# Substitutions in a minibinder against an EthD domain-containing protein

Target, an EthD domain-containing protein from a Chloroflexota bacterium: MLAYVFWHWPSSNVEAGEYDHLLRRFHAALGDAAPPGFRGSVVFRVAGNAPWLGGTPAYADWYLVDGSAALDPLNVAAVSGACQAPHDQVARAADKGVGSLLALRGERADIAAARLSTWLAKPKGMPYDEFYAATQAVLGPARGTLWRRQMVLGPTPEFGILSAEPVPLQDAFQPLQLELSAL

Starting binder, 93 residues: MWRLLIGDIELKFSEEEVEEAKEKVERLARSQENGSGDLSMEEYLRLFDSLIKSNGTSIEDLMKSGYSEESIVEAFKSLLRAFRIQERFFFGR

In silico complex, binder last:
């Protein structure tokens, strides 16, 4: 499973409540379009500071797909038919944004319950199997999912954890925690 | 700048490099006579090899690092798909 994650924020002349409304309309229309290989989306309002967030309030859209081939029909659906007008309204209201493509590492979970995203890096020289063992040990208690940046615009550290509860991580992973509120 | 991670290997591309590669792939795909509208694995490997020269590496170097031709081609396709989404889906460039 892949997630296309889009970080964005509204233009300064757009009220946050209006932006939320436009986002809900777009994601509802996209869910109704249900392009092949699309498994749903979640919009989070993001609280906290990160180097890749260029505006306030900040948002993260998570688009879940079966694989990279599903990105093509998703792209078409999002700018077509019943999605076109809602898409264009959000796009005009947005100031800027940046995207990432992440791969799920482990079992599927419902990401809509997430309250935190914790961004972290594997220390240079640590084997990946050691890193995965250390992170896997803390996912269960936190109801967390581990995501690895696959490619394309990587403003974030290599790894992200979505979780309902805080994840206790060693300082060597350089964890950066952001609070999430699902719309 | 566009970044592509293949395991521990980080490749970096300018926006212009990715756009040029995308246009080459799309142009070649439109000219295919077999009805698939897609390139062969060998065609993808050739185009990606040309793109990654800017990073001082090659398809041969990636394969020596333990990556299959199939995984290398999937990484390249995913780069192009994500570039298309960001250019058209969110910003309308």
């Amino acid at each position: 499973m892949l997630a296309y994650v889009f970080w964005h924020w509204p233009s300064s002349n757009v009220e946050a409540g209006e932006y939320d409304h436009l986002l809900r309309r777009f994601h509802a229309a996209l869910g109704d379009a249900a392009p092949p290989g699309f498994r749903g989306s979640v919009v989070f309002r993001v609280a906290g500071n990160a180097p890749w967030l260029g505006g306030t309030p900040a948002y993260a859209d998570w688009y879940l797909v079966d694989g990279s081939a599903a990105l093509d029909p998703l792209n078409v659906a999002a700018v077509s038919g019943a999605c076109q007008a809602p898409h264009d309204q959000v796009a005009r209201a947005a100031d800027k944004g940046v995207g990432s493509l992440l791969a799920l590492r482990g079992e599927r979970a419902d990401i809509a319950a997430a309250r935190l995203s914790t961004w972290l890096a594997k220390p240079k020289g640590m084997p990946y199997d050691e890193f995965y063992a250390a992170t896997q040990a803390v996912l269960g208690p936190a109801r967390g999912t581990l995501w690895r940046r696959q490619m394309v615009l990587g403003p974030t550290p290599e790894f992200g954890i979505l979780s309902a509860e805080p994840v206790p991580l060693q300082d060597a992973f350089q964890p950066l925690q952001l609070e999430l509120s699902a719309l | 700048m566009w970044r592509l991670l293949i395991g521990d290997i980080e490749l970096k591309f300018s926006e212009e490099e990715v756009e040029e590669a995308k246009e080459k792939v799309e142009r070649l795909a439109r000219s295919q006579e077999n009805g698939s509208g897609d390139l062969s694995m060998e065609e993808y490997l050739r185009l990606f090899d040309s793109l990654i020269k800017s990073n001082g590496t090659s398809i041969e170097d990636l394969m020596k690092s333990g990556y299959s031709e199939e995984s290398i081609v999937e990484a390249f396709k995913s780069l192009l798909r994500a570039f298309r989404i960001q250019e058209r889906f969110f910003f309308g460039r």

The site has two main parts. Binder strand 1 runs alongside the target strand spanning R148 to L153. Binder helix 4 lies across the target's helical residues S68, L71, D72 and N75 and reaches strand residues Y4, F6 and G97. All structures and binding changes described here are computed, not measured. Each variant is compared with the incumbent, the best design so far, and substitutions always refer to the binder.

## 1. G7->M and R81->Y

Loop residue G7 makes a backbone hydrogen bond to target R148. R81, in helix 4, hydrogen-bonds to target S68, forms a salt bridge with D72 and packs against A69 and L71. The variant underperforms in silico and has no reliable pose. Tyrosine cannot replace the salt bridge and methionine may strain the loop, but the effects cannot be separated.

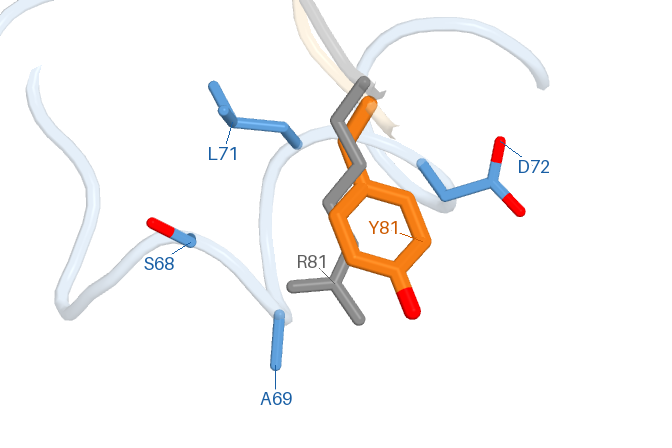
R81->Y near target S68, A69, L71 and D72, with the old side chain gray, the new one orange and target residues blue. Only one of the repeated predictions is pictured each time, with dashes for its possible hydrogen bonds; the description keeps to bonds found in a majority of the models.

## 2. R3->K and Q86->W

R3, in strand 1, pairs its backbone with target V152, while Q86 in helix 4 rests on target L153. Predicted affinity increases, and both substitutions are kept. W86 retains the L153 contact and hydrogen-bonds to the target G97 backbone, as suits a large ring with an NH donor. K3 keeps its pairing and packs on V152, though near the like charge of target R149. Binder M1 also pairs with target G154. Neither substitution can be credited alone.

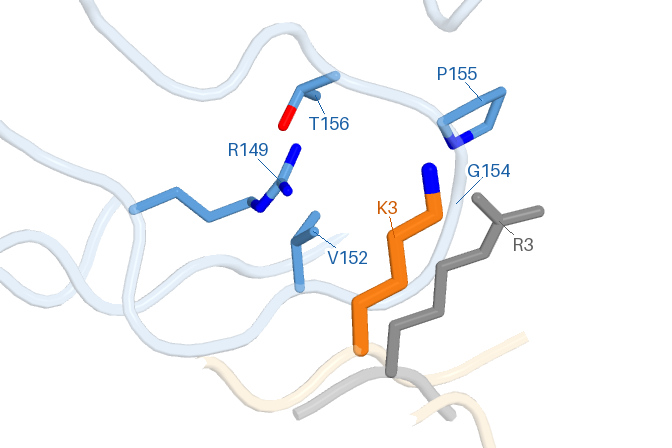
R3->K near target R149, V152 and G154.

## 3. L79->K and W86->Q

In helix 4, L79 packs against target M151, and W86 contacts target G97 and L153. The pair is predicted to destabilize the complex severely, leaving its arrangement uncertain. Since the starting design docks with Q86, suspicion falls on placing a charged lysine against methionine, although losing the tryptophan may contribute.

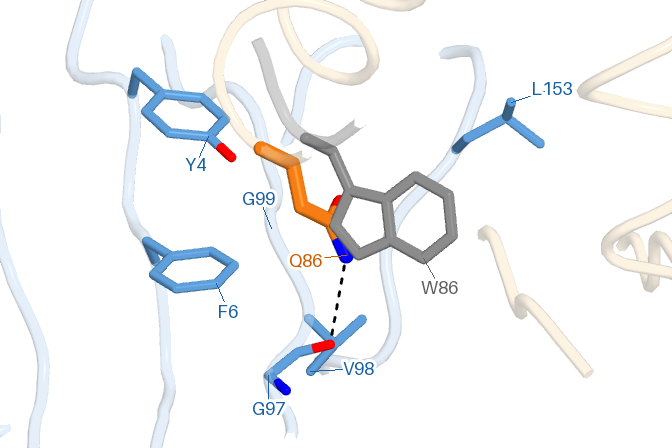
W86->Q near target Y4, F6, G97 and L153.

## 4. A82->S

The methyl group of A82, in helix 4, sits against target Y4. Predicted affinity decreases sharply, and no dependable binding mode emerges. Serine adds only a hydroxyl, which suggests a snug, nonpolar spot with no partner for a polar group.

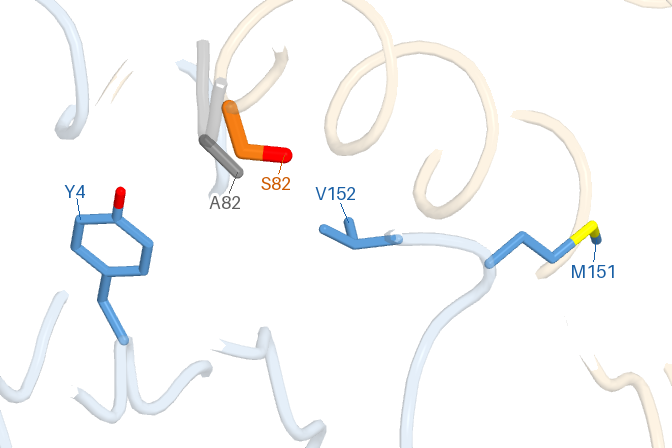
A82->S near target Y4, M151 and V152.

## 5. S78->N and R81->G

Both helix residues hydrogen-bond to target S68. S78 also touches target M151, and R81 supplies the salt bridge to target D72. This variant underperforms badly in silico and cannot be placed with confidence. Glycine removes all of the arginine's side-chain contacts and tends to weaken helices, while asparagine may crowd position 78.

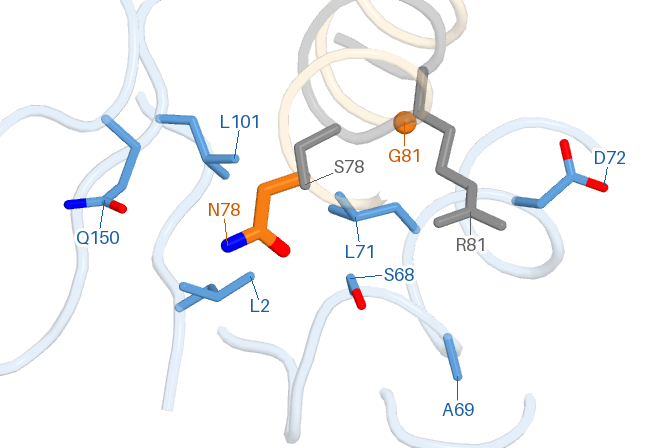
S78->N and R81->G near target S68, L71, D72 and L101.

## 6. W2->V

W2, in strand 1, covers target V152 and L153. The substitution is predicted to destabilize the complex. Valine only grazes V152, and binder S78 loses contact with target M151, although binder W86 gains target F6. The smaller side chain probably leaves this hydrophobic patch poorly covered.

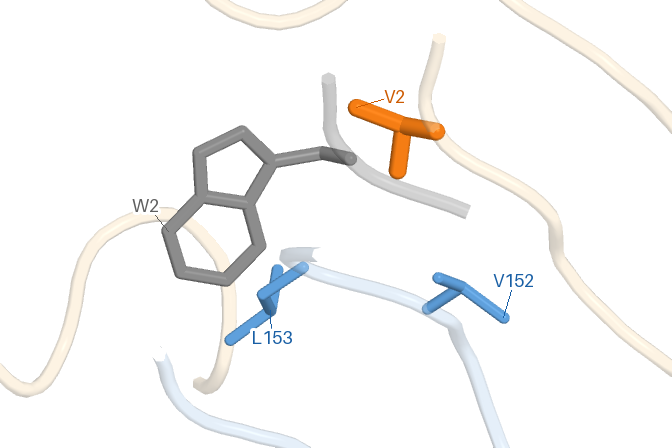
W2->V near target V152 and L153.

## 7. L5->W and R81->Q

L5, in strand 1, pairs its backbone with target Q150 and packs against R148, Q150 and E158. R81 bridges target S68 and D72. Predicted affinity decreases steeply, with no trustworthy pose. Tryptophan may be too bulky here, and neutral glutamine cannot form the salt bridge; either could be responsible.

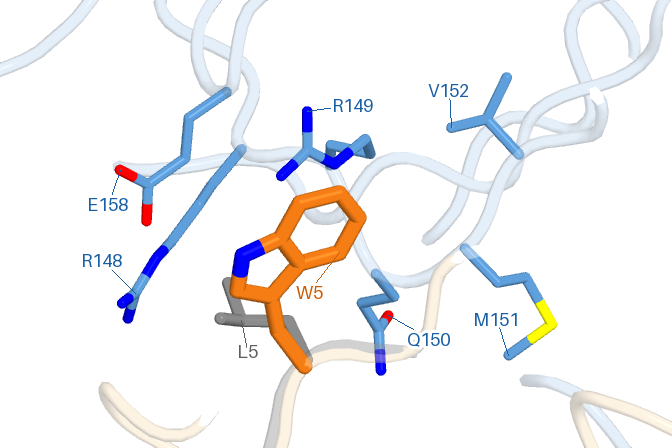
L5->W, with the variant laid onto the earlier pose, near target R148, R149, Q150 and E158.

## 8. K3->T

K3 pairs with and packs on target V152, holding its positive charge close to target R149. The variant outperforms the incumbent in silico by a wide margin and replaces it. T3 preserves the backbone hydrogen bond, though binder S78 loses its contact with target M151. The gain likely reflects relief of charge repulsion, helped by threonine's preference for strands.

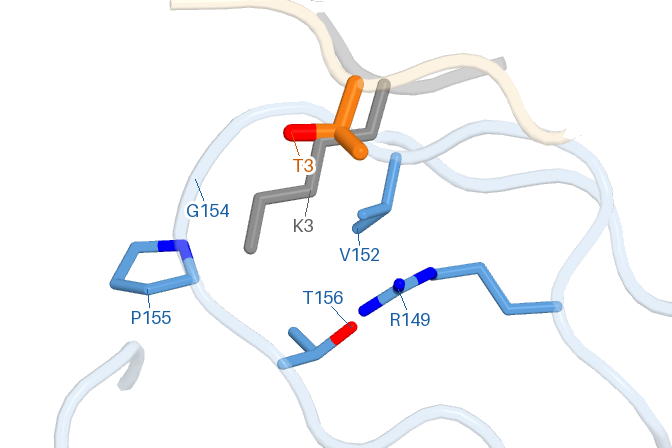
K3->T near target R149, V152 and G154.

## 9. L5->D and R88->N

L5 pairs with target Q150 and packs against Q150 and E158. R88, in helix 4, hydrogen-bonds to the target N75 backbone and touches N75 and V79. Together the substitutions are predicted to stabilize the complex, and both are carried forward. D5 keeps the pairing and adds a salt bridge to target R149, while N88 hydrogen-bonds to N75. Charge complementarity is a plausible reason, but it is not tested alone.

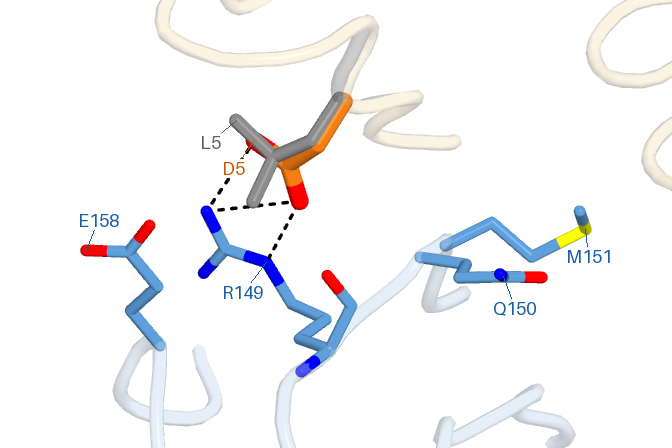
L5->D near target R149, Q150 and E158.

## 10. G7->V and S78->N

G7 hydrogen-bonds through its backbone to target R148, and S78 hydrogen-bonds to target S68. A large decrease in predicted affinity follows. V7 barely reaches target Y128 and R148, and neighboring binder D8 loses its salt bridge to R148. N78 still bonds to S68 and now touches target L101, while binder R81 leaves target A69. The lost polar contacts suggest a distorted loop, though N78 may share the cost.

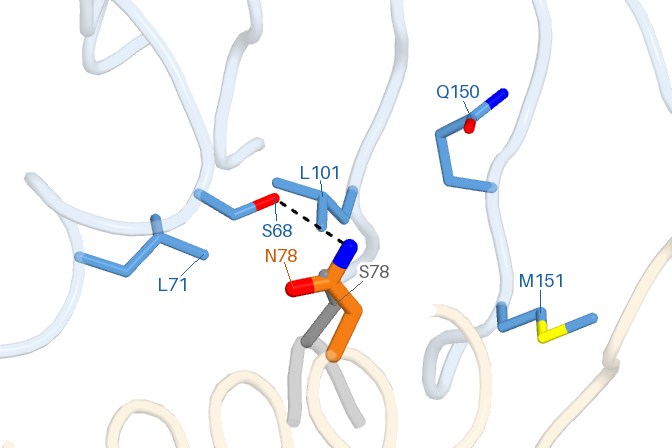
S78->N near target S68, L101 and M151.

## 11. L4->F

L4, in strand 1, packs against target M151. With phenylalanine, the design underperforms in silico. The M151 contact persists, but helix 4 contacts rearrange. Binder W86 trades its hydrogen bond to target G97 for packing on F6 and G99, and binder A82 and F89 lose target Y4 and F6, respectively. The larger ring may nudge the helix out of position.

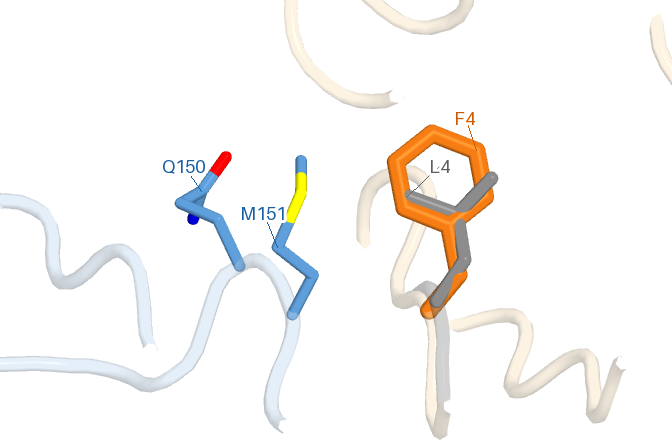
L4->F near target Q150 and M151.

## 12. E74->P and I85->L

In helix 4, E74 only brushes target S68, whereas I85 packs among target Y4, L71 and N75. Predicted affinity decreases. P74 makes no consistent contact, and L85 keeps the same three partners, but binder A82 loses target Y4 and binder F89 loses target H87. Either proline's backbone constraint or leucine's different branching could shift the helix.

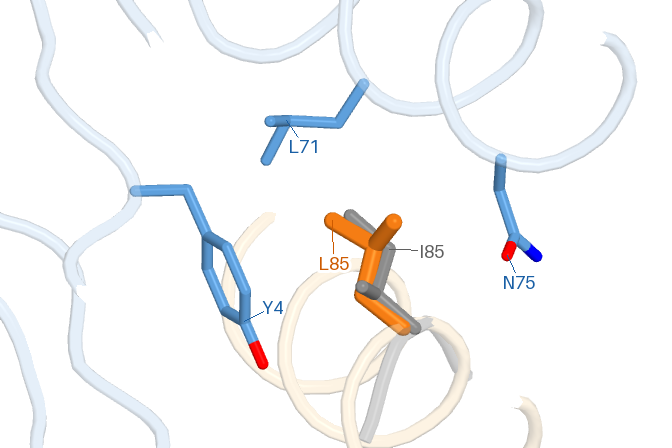
I85->L near target Y4, L71 and N75.

## 13. G7->D

Here the loop glycine that hydrogen-bonds to target R148 changes alone. The substitution is predicted to destabilize the complex greatly. Despite its complementary charge, D7 scarcely touches R148, and both the backbone bond and binder D8's salt bridge disappear. Binder F89 also shifts from target V90 and A91 to Y63. Together with the methionine and valine variants, this suggests that the loop needs a conformation or close approach that glycine allows.

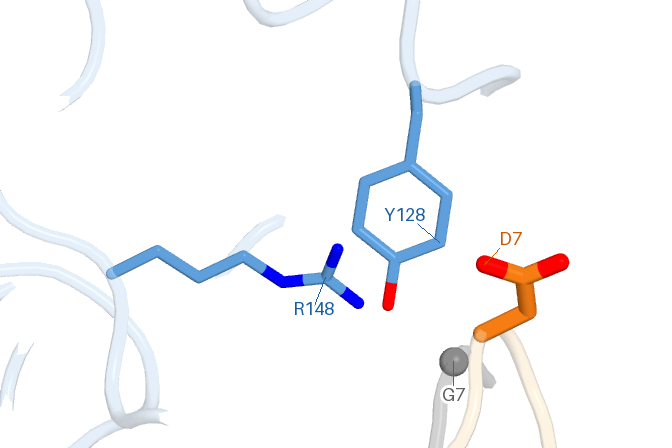
G7->D near target Y128 and R148.

## 14. S78->L and R81->V

S78 and R81 each hydrogen-bond to target S68, and R81 also pairs with target D72. The variant underperforms heavily in silico. L78 packs on target S68 and L101, and V81 on L71 and D72, but both hydrogen bonds and the salt bridge are gone. Binder A82 and F89 lose packing too. Nonpolar contact apparently does not compensate at this partly polar patch.

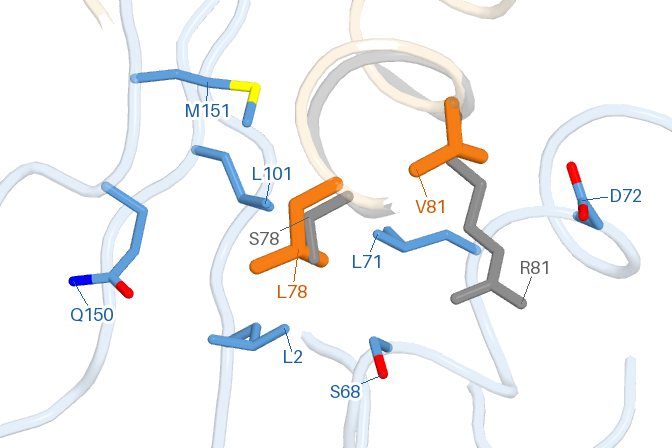
S78->L and R81->V near target S68, L71, D72 and L101.

## 15. A75->R

A75, in helix 4, makes only marginal contact with target M151. Predicted affinity increases, making this variant the incumbent. R75 packs on target Q150, probably because its long side chain spans a gap that alanine cannot. Farther away, binder R93 gains packing on target A91 and a hydrogen bond to the A94 backbone.

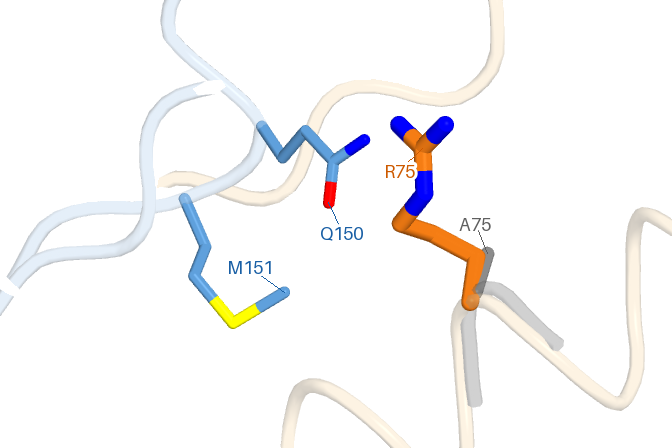
A75->R near target Q150 and M151.

## 16. A21->T and S78->A

A21, in helix 1, has no persistent target contact, while S78 hydrogen-bonds to target S68. Predicted affinity is essentially unchanged, and the incumbent stays. T21 likewise makes no lasting contact, and A78 lightly touches target S68, L101 and M151. Binder R93 loses its bond to target A94. The serine's hydrogen bond seems dispensable when the replacement is small.

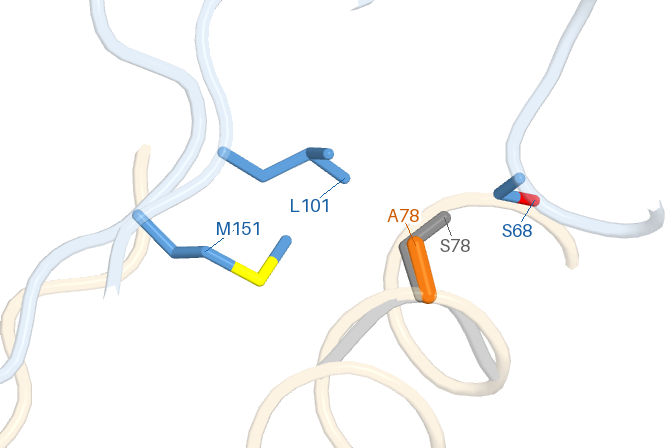
S78->A near target S68, L101 and M151.

## 17. S78->A and G92->A

The serine bonded to target S68 now changes together with G92, which barely meets target D88 at the end of helix 4. The variant performs on a par with the incumbent in silico and is not adopted. A92 skims target H87 and D88, A78 makes only light contacts, and binder R93 again loses its bond to target A94. Both positions appear to tolerate alanine.

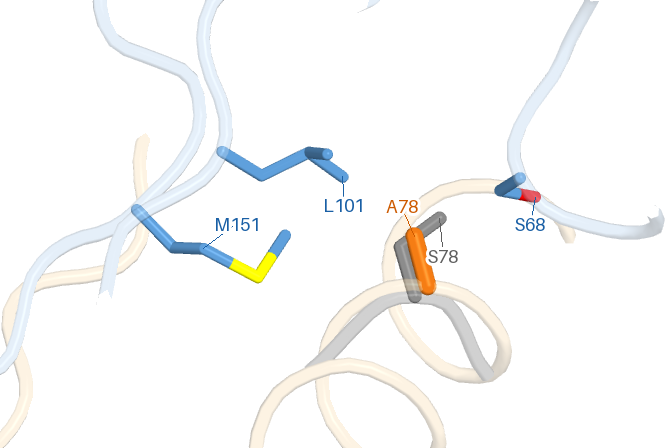
S78->A beside target S68, L101 and M151.

## 18. S78->D and F90->Y

S78 bonds to target S68, and F90, in helix 4, packs on target F6, K96 and G97. The pair is predicted to destabilize the complex. Y90 keeps F6 but moves among target H8, L23, F26 and H87, hydrogen-bonding to H27 and D61. D78 retains the S68 bond and touches target L101. However, binder E74 and R81 lose their bonds to S68, and binder A82 loses target Y4. These losses, or the cost of burying polar groups, may outweigh the new contacts.

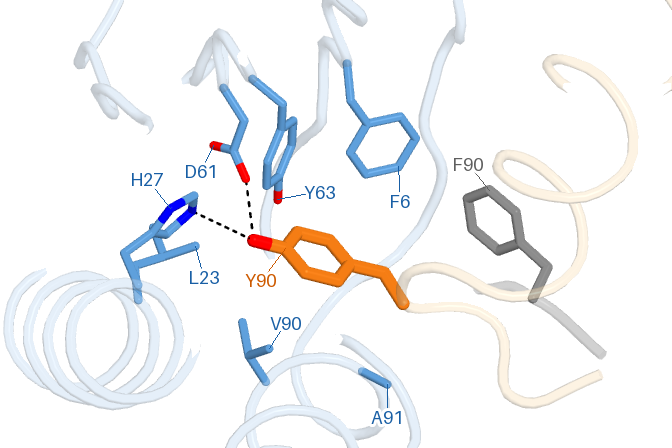
F90->Y, with the old binder laid onto the new pose, near target F6, L23, H27 and D61.

## What the target wants from a binder

The best design is variant 15, which carries R3->T, L5->D, A75->R, Q86->W and R88->N. It far outperforms the starting design in silico, and its interface is predicted with confidence.

Final sequence: MWTLDIGDIELKFSEEEVEEAKEKVERLARSQENGSGDLSMEEYLRLFDSLIKSNGTSIEDLMKSGYSEESIVERFKSLLRAFRIWENFFFGR

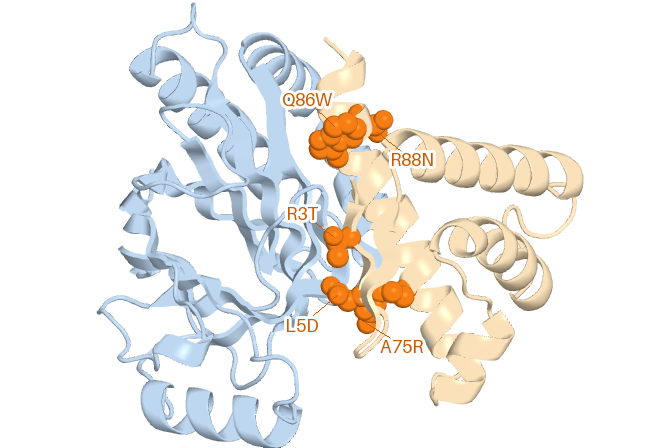
The final complex, with the target pale blue, the binder pale orange and side chains that differ from the start shown as orange spheres.

Along strand 1, the predictions favor backbone pairing with target Q150, V152 and G154, a large hydrophobe at binder position 2, and leucine over phenylalanine at 4. Near target R148 and R149, they favor neutral threonine at 3, acidic residues at 5 and 8, and glycine at 7.

In helix 4, the favored design places nonpolar L79, A82, I85, W86, F89 and F90 against a surface that includes target Y4, F6, M151 and L153. Polar residues border it: binder R75 reaches target Q150, N88 bonds to target N75, and R81 and R84 pair with target D72. Position 78 appears to suit a small side chain, either serine or alanine.

The predictions argue most clearly against lysine at 3, a side chain at 7, a hydroxyl at 82 and valine at 2. Replacing R81, charging position 79 and enlarging position 78 also look unfavorable, although those changes occur only alongside other substitutions.